# Reading the interface of a minibinder against a Lactobacillales glycosyl transferase

The starting design is a 73-residue minibinder that rests two helices against a glycosyl transferase from Lactobacillales.

Target sequence: MIPKIIHYCWFGGNPLGEQEKKYMDTWKKYCPDYEIKRWDESTIDLSKFGPYLKEAYDQEEWAFVSDVVRLYALVTEGGIYMDTDIEVVKPLDELLTLEAFMGFEIETKISTGIIGAVPHHPFMEEWYHDYDDRKFVRAEKTEDVVTNVIRVTELLQNHGLELNNQRQTVKGVEIFPQMTFSPKSYITGEVEEDPSTMVIHQFSGSWL

Starting binder sequence: HETLKEKFQRLNNYEYLFHFFLRRGIRWFKQALKNVGGDKEKLKWILRKMKEDFSLAKYNLDQFIDLTEEILQ

Structure prediction before any mutation:
């Protein structure tokens, strides 16, 4: 079963904002018996990671640092990773019987804002190690930036993901339709109401 | 020999990244507005982040247009 641990990342040394604390109150409300684990410079030895994370950290690109650290947390400990702009609206306990889960952000892209897995899940290990040889080059060179959304969608497609917004299982990862985790349009900001919704990814700037 | 379907996958990625960086650049601009009368070094840092994200949005839109022109040939 997926462990009752919610992981989040907060690098850069700034205090959590009031908006992030408000969303995290919903985690405590709907997941009261889960451990909530923060990952920051005090909890992880950044020198044990490859050049992508080091380069992103040196350039103060905290969202991209989080992209690697969240996978490390899931591979080593398992649990549920959540971005700090996730609002929980239902208990997550029914997801824990899965070996791993993600959901569509839109029909053509898989969200990385909420990810669940057992420790050492084979796809999470593949995804984590996809960073081993990757370099982050953003400072003065803006082309060729690849987000983790683009990359994980490609990796899942290589394992047979269909871009159809339908519930499916790919490489042992249960993929939910968009309305389950991402009912808010990242383009328009409008939220579609749906009884299947368990969390709302707010897109409110957690990567700032 | 990239297929038409593969070219449309690249168009979809350029479109996604354009929206991603445009939206983040706009949020940086809103933060800059909140900081206009404040610490000048903090404002400069915010404006730098905003400029970087708008530059990435522009790059992806330019790539989208260039690939569309290639398809139209």
């Amino acid at each position: 079963m997926i462990p009752k641990i919610i992981h989040y990342c907060w690098f850069g040394g700034n205090p959590l904002g009031e908006q992030e604390k408000k969303y995290m109150d919903t985690w405590k409300k709907y997941c009261p018996d889960y451990e909530i684990k923060r990952w920051d410079e005090s909890t992880i030895d950044l020198s044990k990671f490859g050049p992508y994370l080091k380069e992103a950290y040196d350039q103060e690109e905290w969202a991209f640092v989080s992209d690697v650290v969240r996978l490390y947390a899931l591979v080593t400990e398992g649990g549920i990773y959540m971005d700090t702009d996730i609002e929980v609206v239902k208990p997550l306990d029914e997801l824990l019987t899965l070996e791993a889960f993600m959901g569509f952000e839109i029909e053509t892209k898989i969200s990385t804002g909420i990810i669940g897995a057992v420790p050492h899940h084979p796809f999470m290990e593949e995804w984590y190690h996809d960073y081993d040889d990757r370099k982050f080059v953003r400072a003065e060179k803006t082309e060729d930036v690849v987000t983790n959304v683009i990359r994980v969608t490609e990796l899942l497609q290589n394992h047979g993901l269909e871009l159809n917004n339908q519930r499916q299982t790919v490489k042992g990862v249960e993929i939910f339709p968009q309305m389950t985790f991402s009912p808010k349009s990242y383009i328009t900001g409008e939220v579609e109401e749906d009884p299947s919704t368990m969390v709302i990814h707010q897109f409110s700037g957690s990567w700032l | 020999h990239e297929t038409l379907k593969e070219k449309f996958q690249r168009l979809n990625n350029y479109e996604y990244l354009f929206h991603f960086f445009l939206r983040r650049g706009i949020r940086w601009f809103k933060q800059a507005l909140k900081n206009v009368g404040g610490d000048k070094e903090k404002l400069k840092w915010i404006l730098r982040k905003m400029k970087e994200d708008f530059s990435l949005a522009k790059y992806n839109l330019d790539q989208f247009i260039d690939l569309t022109e290639e398809i139209l040939q």

Binder helix 1 runs from target T108 and K109, across target I150 and T147, to the loop carrying target W207 and L208. Helix 2 meets target E60 and E61 and the loop around target V145. Below, target residues are labeled as such, and all others belong to the binder.

All structures are computed rather than measured, and each change in binding reflects how a structure prediction model rates that variant's interface. Every variant is built from, and compared with, the best design so far.

## Y16M/H19R/Y59F

On helix 1, Y16 hydrogen-bonds to target E105 amid target I106, K109, V149 and I150, while H19 lies against target Y186 and I187. On helix 2, Y59 touches target E143.

Computed binding goes down sharply, and the binder can no longer be placed reliably. Methionine lacks tyrosine's ring and hydroxyl, a plausible cause, although the other mutations may contribute.

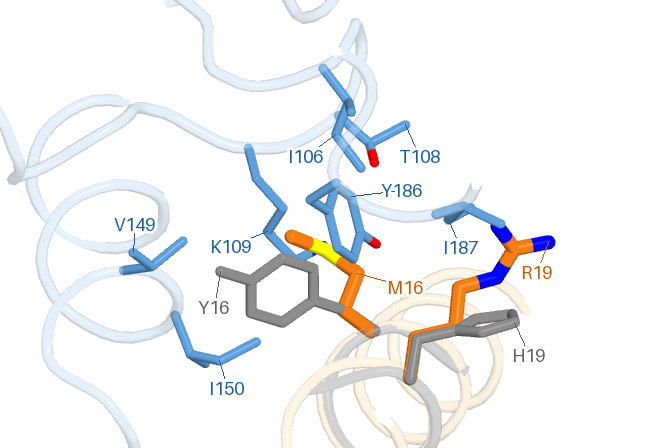
Y16M and H19R, laid onto the earlier pose, with old side chains gray, new ones orange, and target residues including I106, I150 and Y186 blue. The close-ups each come from a single predicted structure, whose polar contacts are dashed; the text follows the consensus of the predictions, so the two can differ.

## F21I/R27G

F21 contacts target V145. Farther along helix 1, R27 hydrogen-bonds to the backbone of target F203 and leans on target S204.

Computed binding is essentially unchanged, so the mutations are not kept. I21 has no lasting partner and G27 only grazes target L208, suggesting that the original contacts add little in this design.

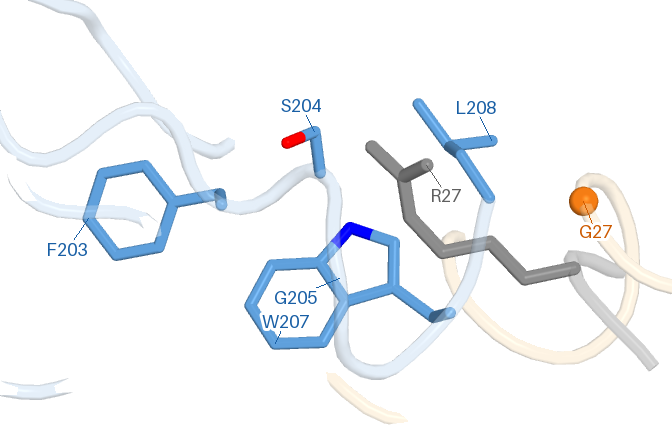
R27G beside the target loop from F203 to L208.

## N12Q/L17K

N12 hydrogen-bonds to target T108 and K109, and L17 sits against target T147 and I150.

The pair is disfavored by the calculation, which yields no dependable binding geometry. Lysine may bring an unwelcome charge to a largely nonpolar patch, and glutamine may be too long for asparagine's hydrogen bonds.

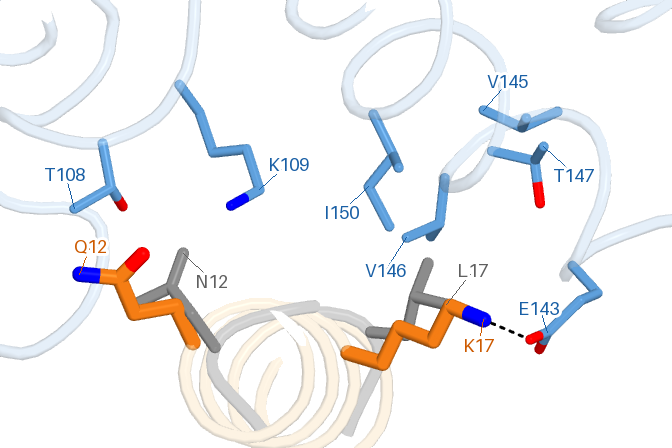
N12Q and L17K near target T108, K109, T147 and I150.

## N12Y/L17I

An aromatic ring replaces N12 beside target T108 and K109, and a beta-branched isomer replaces L17 over target T147 and I150.

These mutations are predicted to destabilize the complex, and the binder's placement is uncertain. Tyrosine's bulk or isoleucine's shape could be a poor fit.

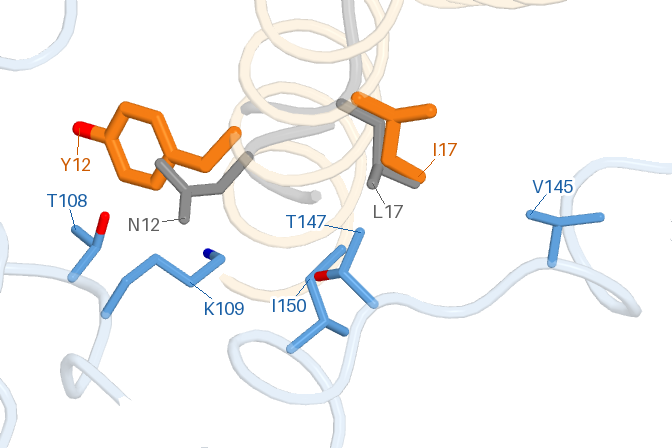
N12Y and L17I with target T108, K109, T147 and I150.

## Y16D/L17N

Y16 and L17 both cover target I150, and Y16 also bonds to target E105. Each becomes short and polar.

The result is computed to be strongly unfavorable, with no trustworthy arrangement of the chains. Lost hydrophobic packing is a likely cause, and aspartate could also repel target E105.

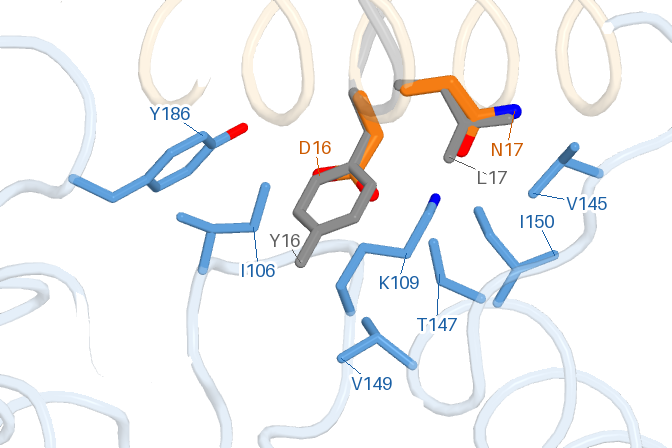
Y16D and L17N, laid onto the earlier pose, near target I106, T147, V149 and I150.

## Y16R/D53R

Arginine replaces both Y16, which nestles among target I106, K109, V149 and I150, and D53, which has no consistent partner on the target.

This variant is heavily disfavored by the calculation, and its contacts cannot be read reliably. Arginine probably substitutes poorly for a ring beside positively charged target K109. Methionine, aspartate and arginine at position 16 all accompany large losses, though none is tested alone.

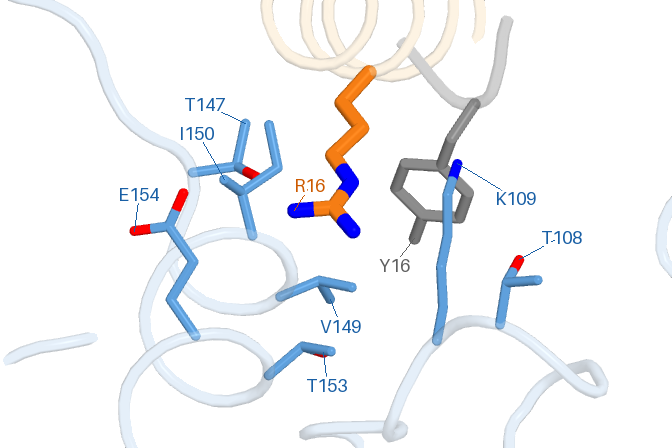
Y16R among target K109, V149, I150 and E154.

## N12H/N13Q

Both asparagines hydrogen-bond to target K109. N12 also bonds to target T108, and N13 touches target I150.

Computed binding falls steeply, and the prediction settles on no clear pose. Larger side chains may disturb the spacing of these polar contacts.

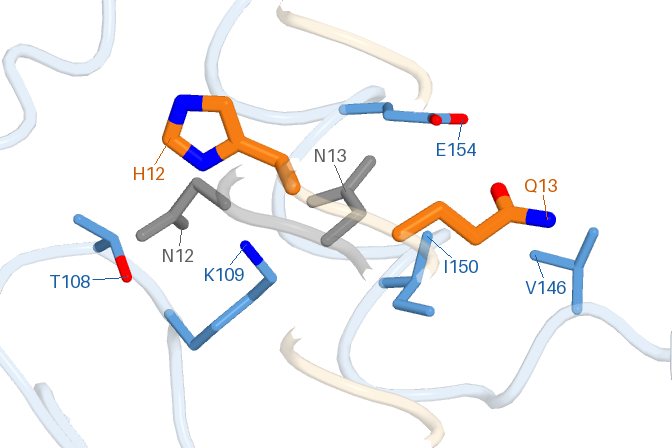
N12H and N13Q next to target T108, K109 and I150.

## R27N/Y59T

R27 reaches the backbone of target F203, and Y59 rests on target E143. Both are shortened.

The calculation is indifferent, and the starting design stays. N27 brushes target F203 and G205, while T59 has no regular contact. R24 also loses target L208, and L56 loses target T142, so these interactions appear dispensable here.

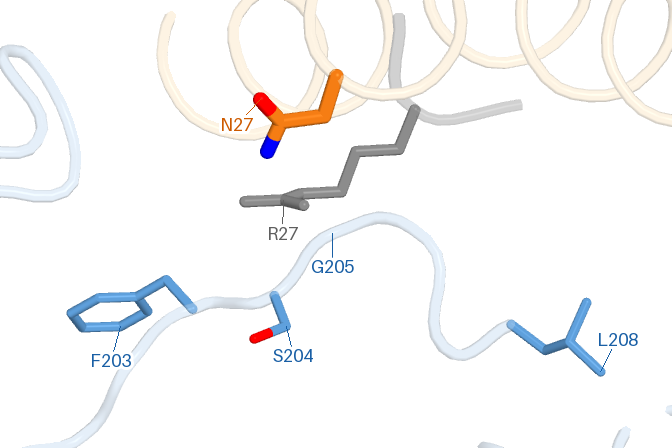
R27N alongside target F203, S204, G205 and L208.

## R27S/K49G/E52G

R27 bonds to the backbone of target F203. On helix 2, K49 bonds to the backbone of target Q59 and forms a salt bridge with target E61, which lies close to the similarly charged E52.

Together the mutations are predicted to destabilize the complex greatly, leaving the pose unresolved. Since other replacements of R27 are tolerated, suspicion falls on the lost K49 contacts and on glycine's tendency to loosen helices.

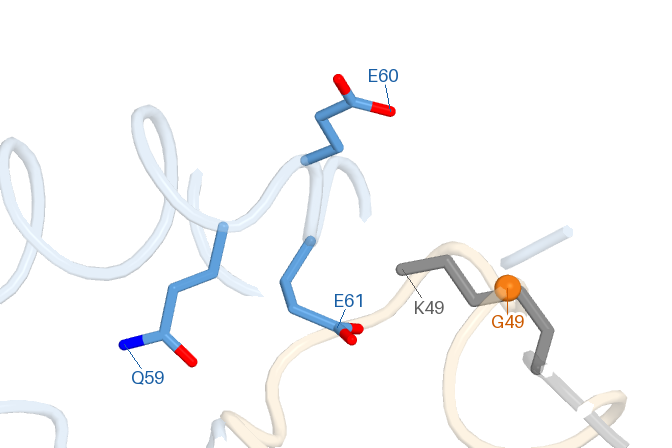
K49G, laid onto the earlier pose, facing target Q59, E60 and E61.

## N12D/L17A

N12, the hydrogen-bond partner of target T108 and K109, becomes acidic. L17, lying on target T147 and I150, becomes small.

Computed binding goes up, making this the best design so far. D12 keeps the bond to target T108 and forms a salt bridge with target K109, while A17 only skims target I150. Elsewhere, F21 gains target T147, R24 pairs with target E61, and R27 meets target G205.

Unlike glutamine, tyrosine or histidine, aspartate preserves asparagine's size while complementing the lysine's charge. Alanine may let the helix settle as larger residues cannot. Their contributions are not separated.

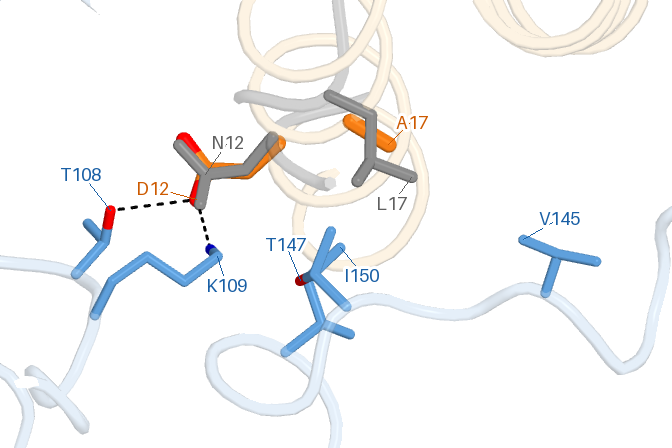
N12D and L17A opposite target T108, K109, T147 and I150.

## R23P/E52D

In the design carrying N12D/L17A, R23 lies against target W207. E52 forms a salt bridge with target R138 but remains near target E61.

The pair is favored by the calculation and carried forward. P23 makes no persistent contact, and D52 has a backbone hydrogen bond with target R138 while still neighboring target E61. These contacts do not explain the gain, especially as proline usually strains a helix.

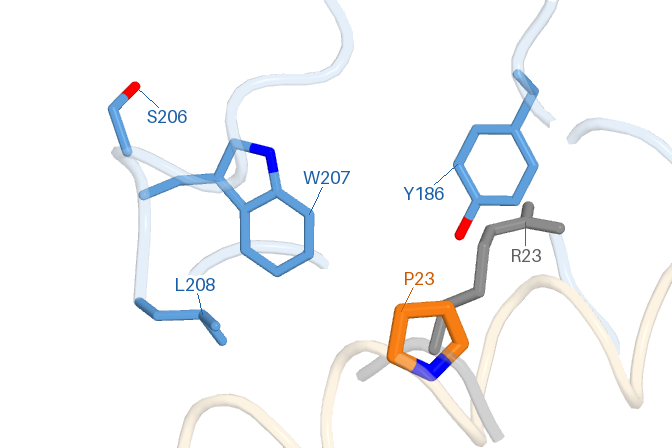
R23P near target Y186, S206, W207 and L208.

## F20Y/P23R/R27F

F20 rests on target T147, P23 has no stable partner, and R27 now makes only glancing contact with target G205 and L208.

This combination is predicted to stabilize the complex and becomes the best design so far. Y20 retains target T147 and adds packing and a hydrogen bond with target W207. The restored R23 lies on target Y186, and F27 covers target G205, W207 and L208. Aromatic side chains seem to suit this hydrophobic loop, though removing proline may also help.

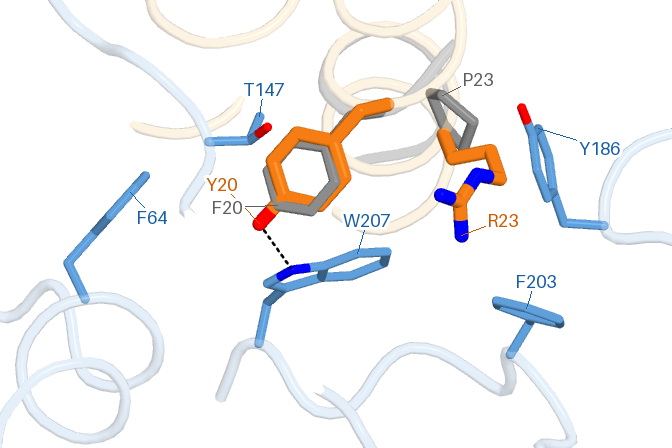
F20Y and P23R with target T147, Y186 and W207.

## D52I/L56Y/Y59N

Along helix 2, D52 now lightly touches target R138, L56 sits on target T142 and V145, and Y59 just reaches target E143.

Computed binding holds about level, and the variant is set aside. Y56 adds target E140, I52 and N59 make only faint contacts, and Y16 loses target I106. This stretch appears to tolerate varied chemistry.

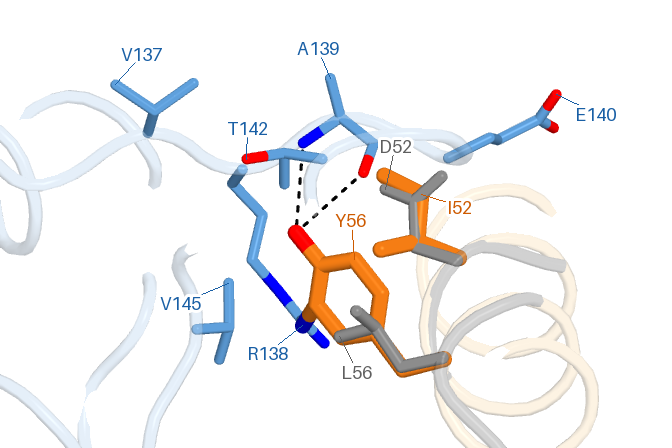
D52I and L56Y along target R138, E140, T142 and V145.

## R24K/F27Q/Y59D

R24 forms a salt bridge with target E61 and lies against target F64 and W207, near the positive target R138. F27 covers target G205, W207 and L208, while Y59 grazes target E143.

The change is computed to be unfavorable. K24 keeps only target W207, Q27 touches that ring and bonds to the backbone of target F203, and D59 brushes target K141. The lost salt bridge and reduced packing probably outweigh the new hydrogen bond.

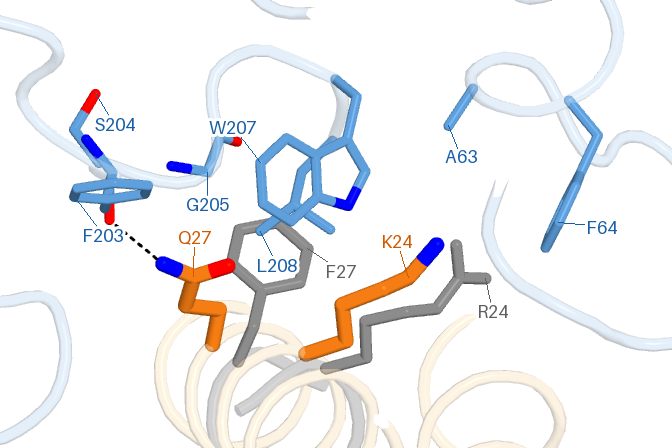
R24K and F27Q near target F64, F203, W207 and L208.

## F21V/R23L

F21 now spans target F64, V145 and T147, and R23 leans on target Y186.

The variant is strongly disfavored by the calculation. V21 reaches only target V145, while L23 contacts target Y186 and W207. Y16 and Y20 gain target V146, but Y20 loses target T147 and R24 loses its salt bridge to target E61.

F21I was tolerated when F21 touched only target V145, so the ring may matter more now that it is better engaged. R23L could also contribute.

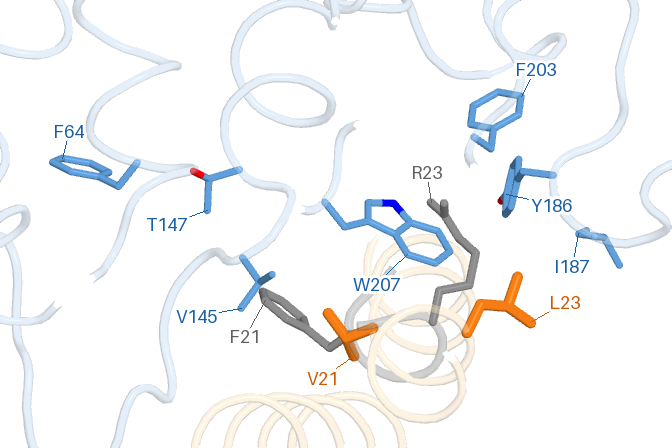
F21V and R23L among target F64, V145, Y186 and W207.

## D12H/Y20G

D12 bonds to target T108 and pairs with target K109. Y20 lies against target T147 and hydrogen-bonds to target W207.

Computed binding goes down by a wide margin. H12 scarcely reaches aspartate's former partners, and G20 offers only a backbone hydrogen bond with target Y186. F21 also loses target V145, and K49 its bond to target Q59. Removing both a charge pair and a ring likely loosens the wider interface.

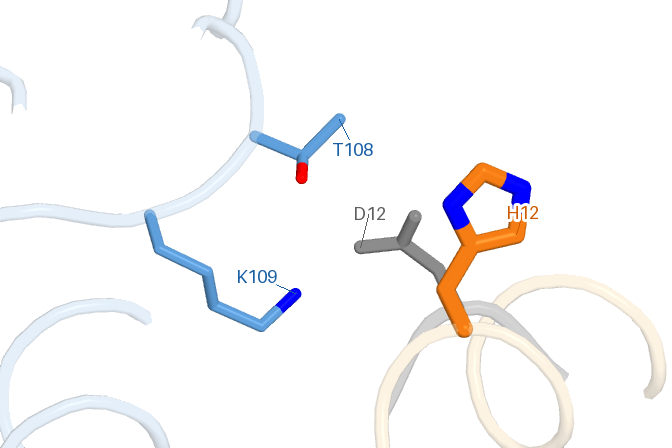
D12H beside target T108 and K109.

## The final design

The best design overall comes from the F20Y/P23R/R27F variant. It differs from the start by N12D/L17A/F20Y/R27F/E52D, and its computed binding is far higher, with a confidently predicted interface.

Final binder sequence: HETLKEKFQRLDNYEYAFHYFLRRGIFWFKQALKNVGGDKEKLKWILRKMKDDFSLAKYNLDQFIDLTEEILQ

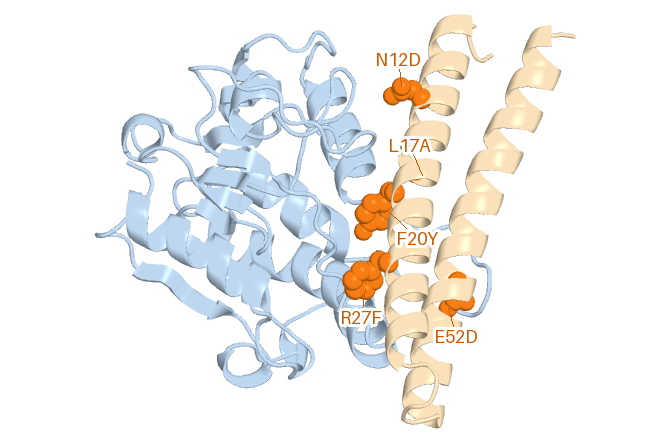
The final complex, with the target pale blue, the binder pale orange, and side chains that differ from the start as orange spheres.

## What this target wants from a binder

The predictions favor an aromatic face on helix 1: Y16 against target I106, V149 and I150 with a hydrogen bond to target E105, Y20 bonded to target W207, F21 over target F64, V145 and T147, and F27 and W28 on target W207 and L208. Within this face, they favor a small residue at position 17.

Around it, they favor matched polar groups: short D12 and N13 at target K109, and positive R24 and K49 at target E61. D53 also pairs with target R138 in the final model, while positions 56 and 59 appear permissive.

The calculation disfavors variants that remove the rings at 16 or 20, shrink a well-engaged F21, enlarge 12 or 13, put lysine or asparagine at 17, give up the salt bridges to target E61, or place glycines at 49 and 52. Because every variant combines mutations, these preferences for single positions remain inferences.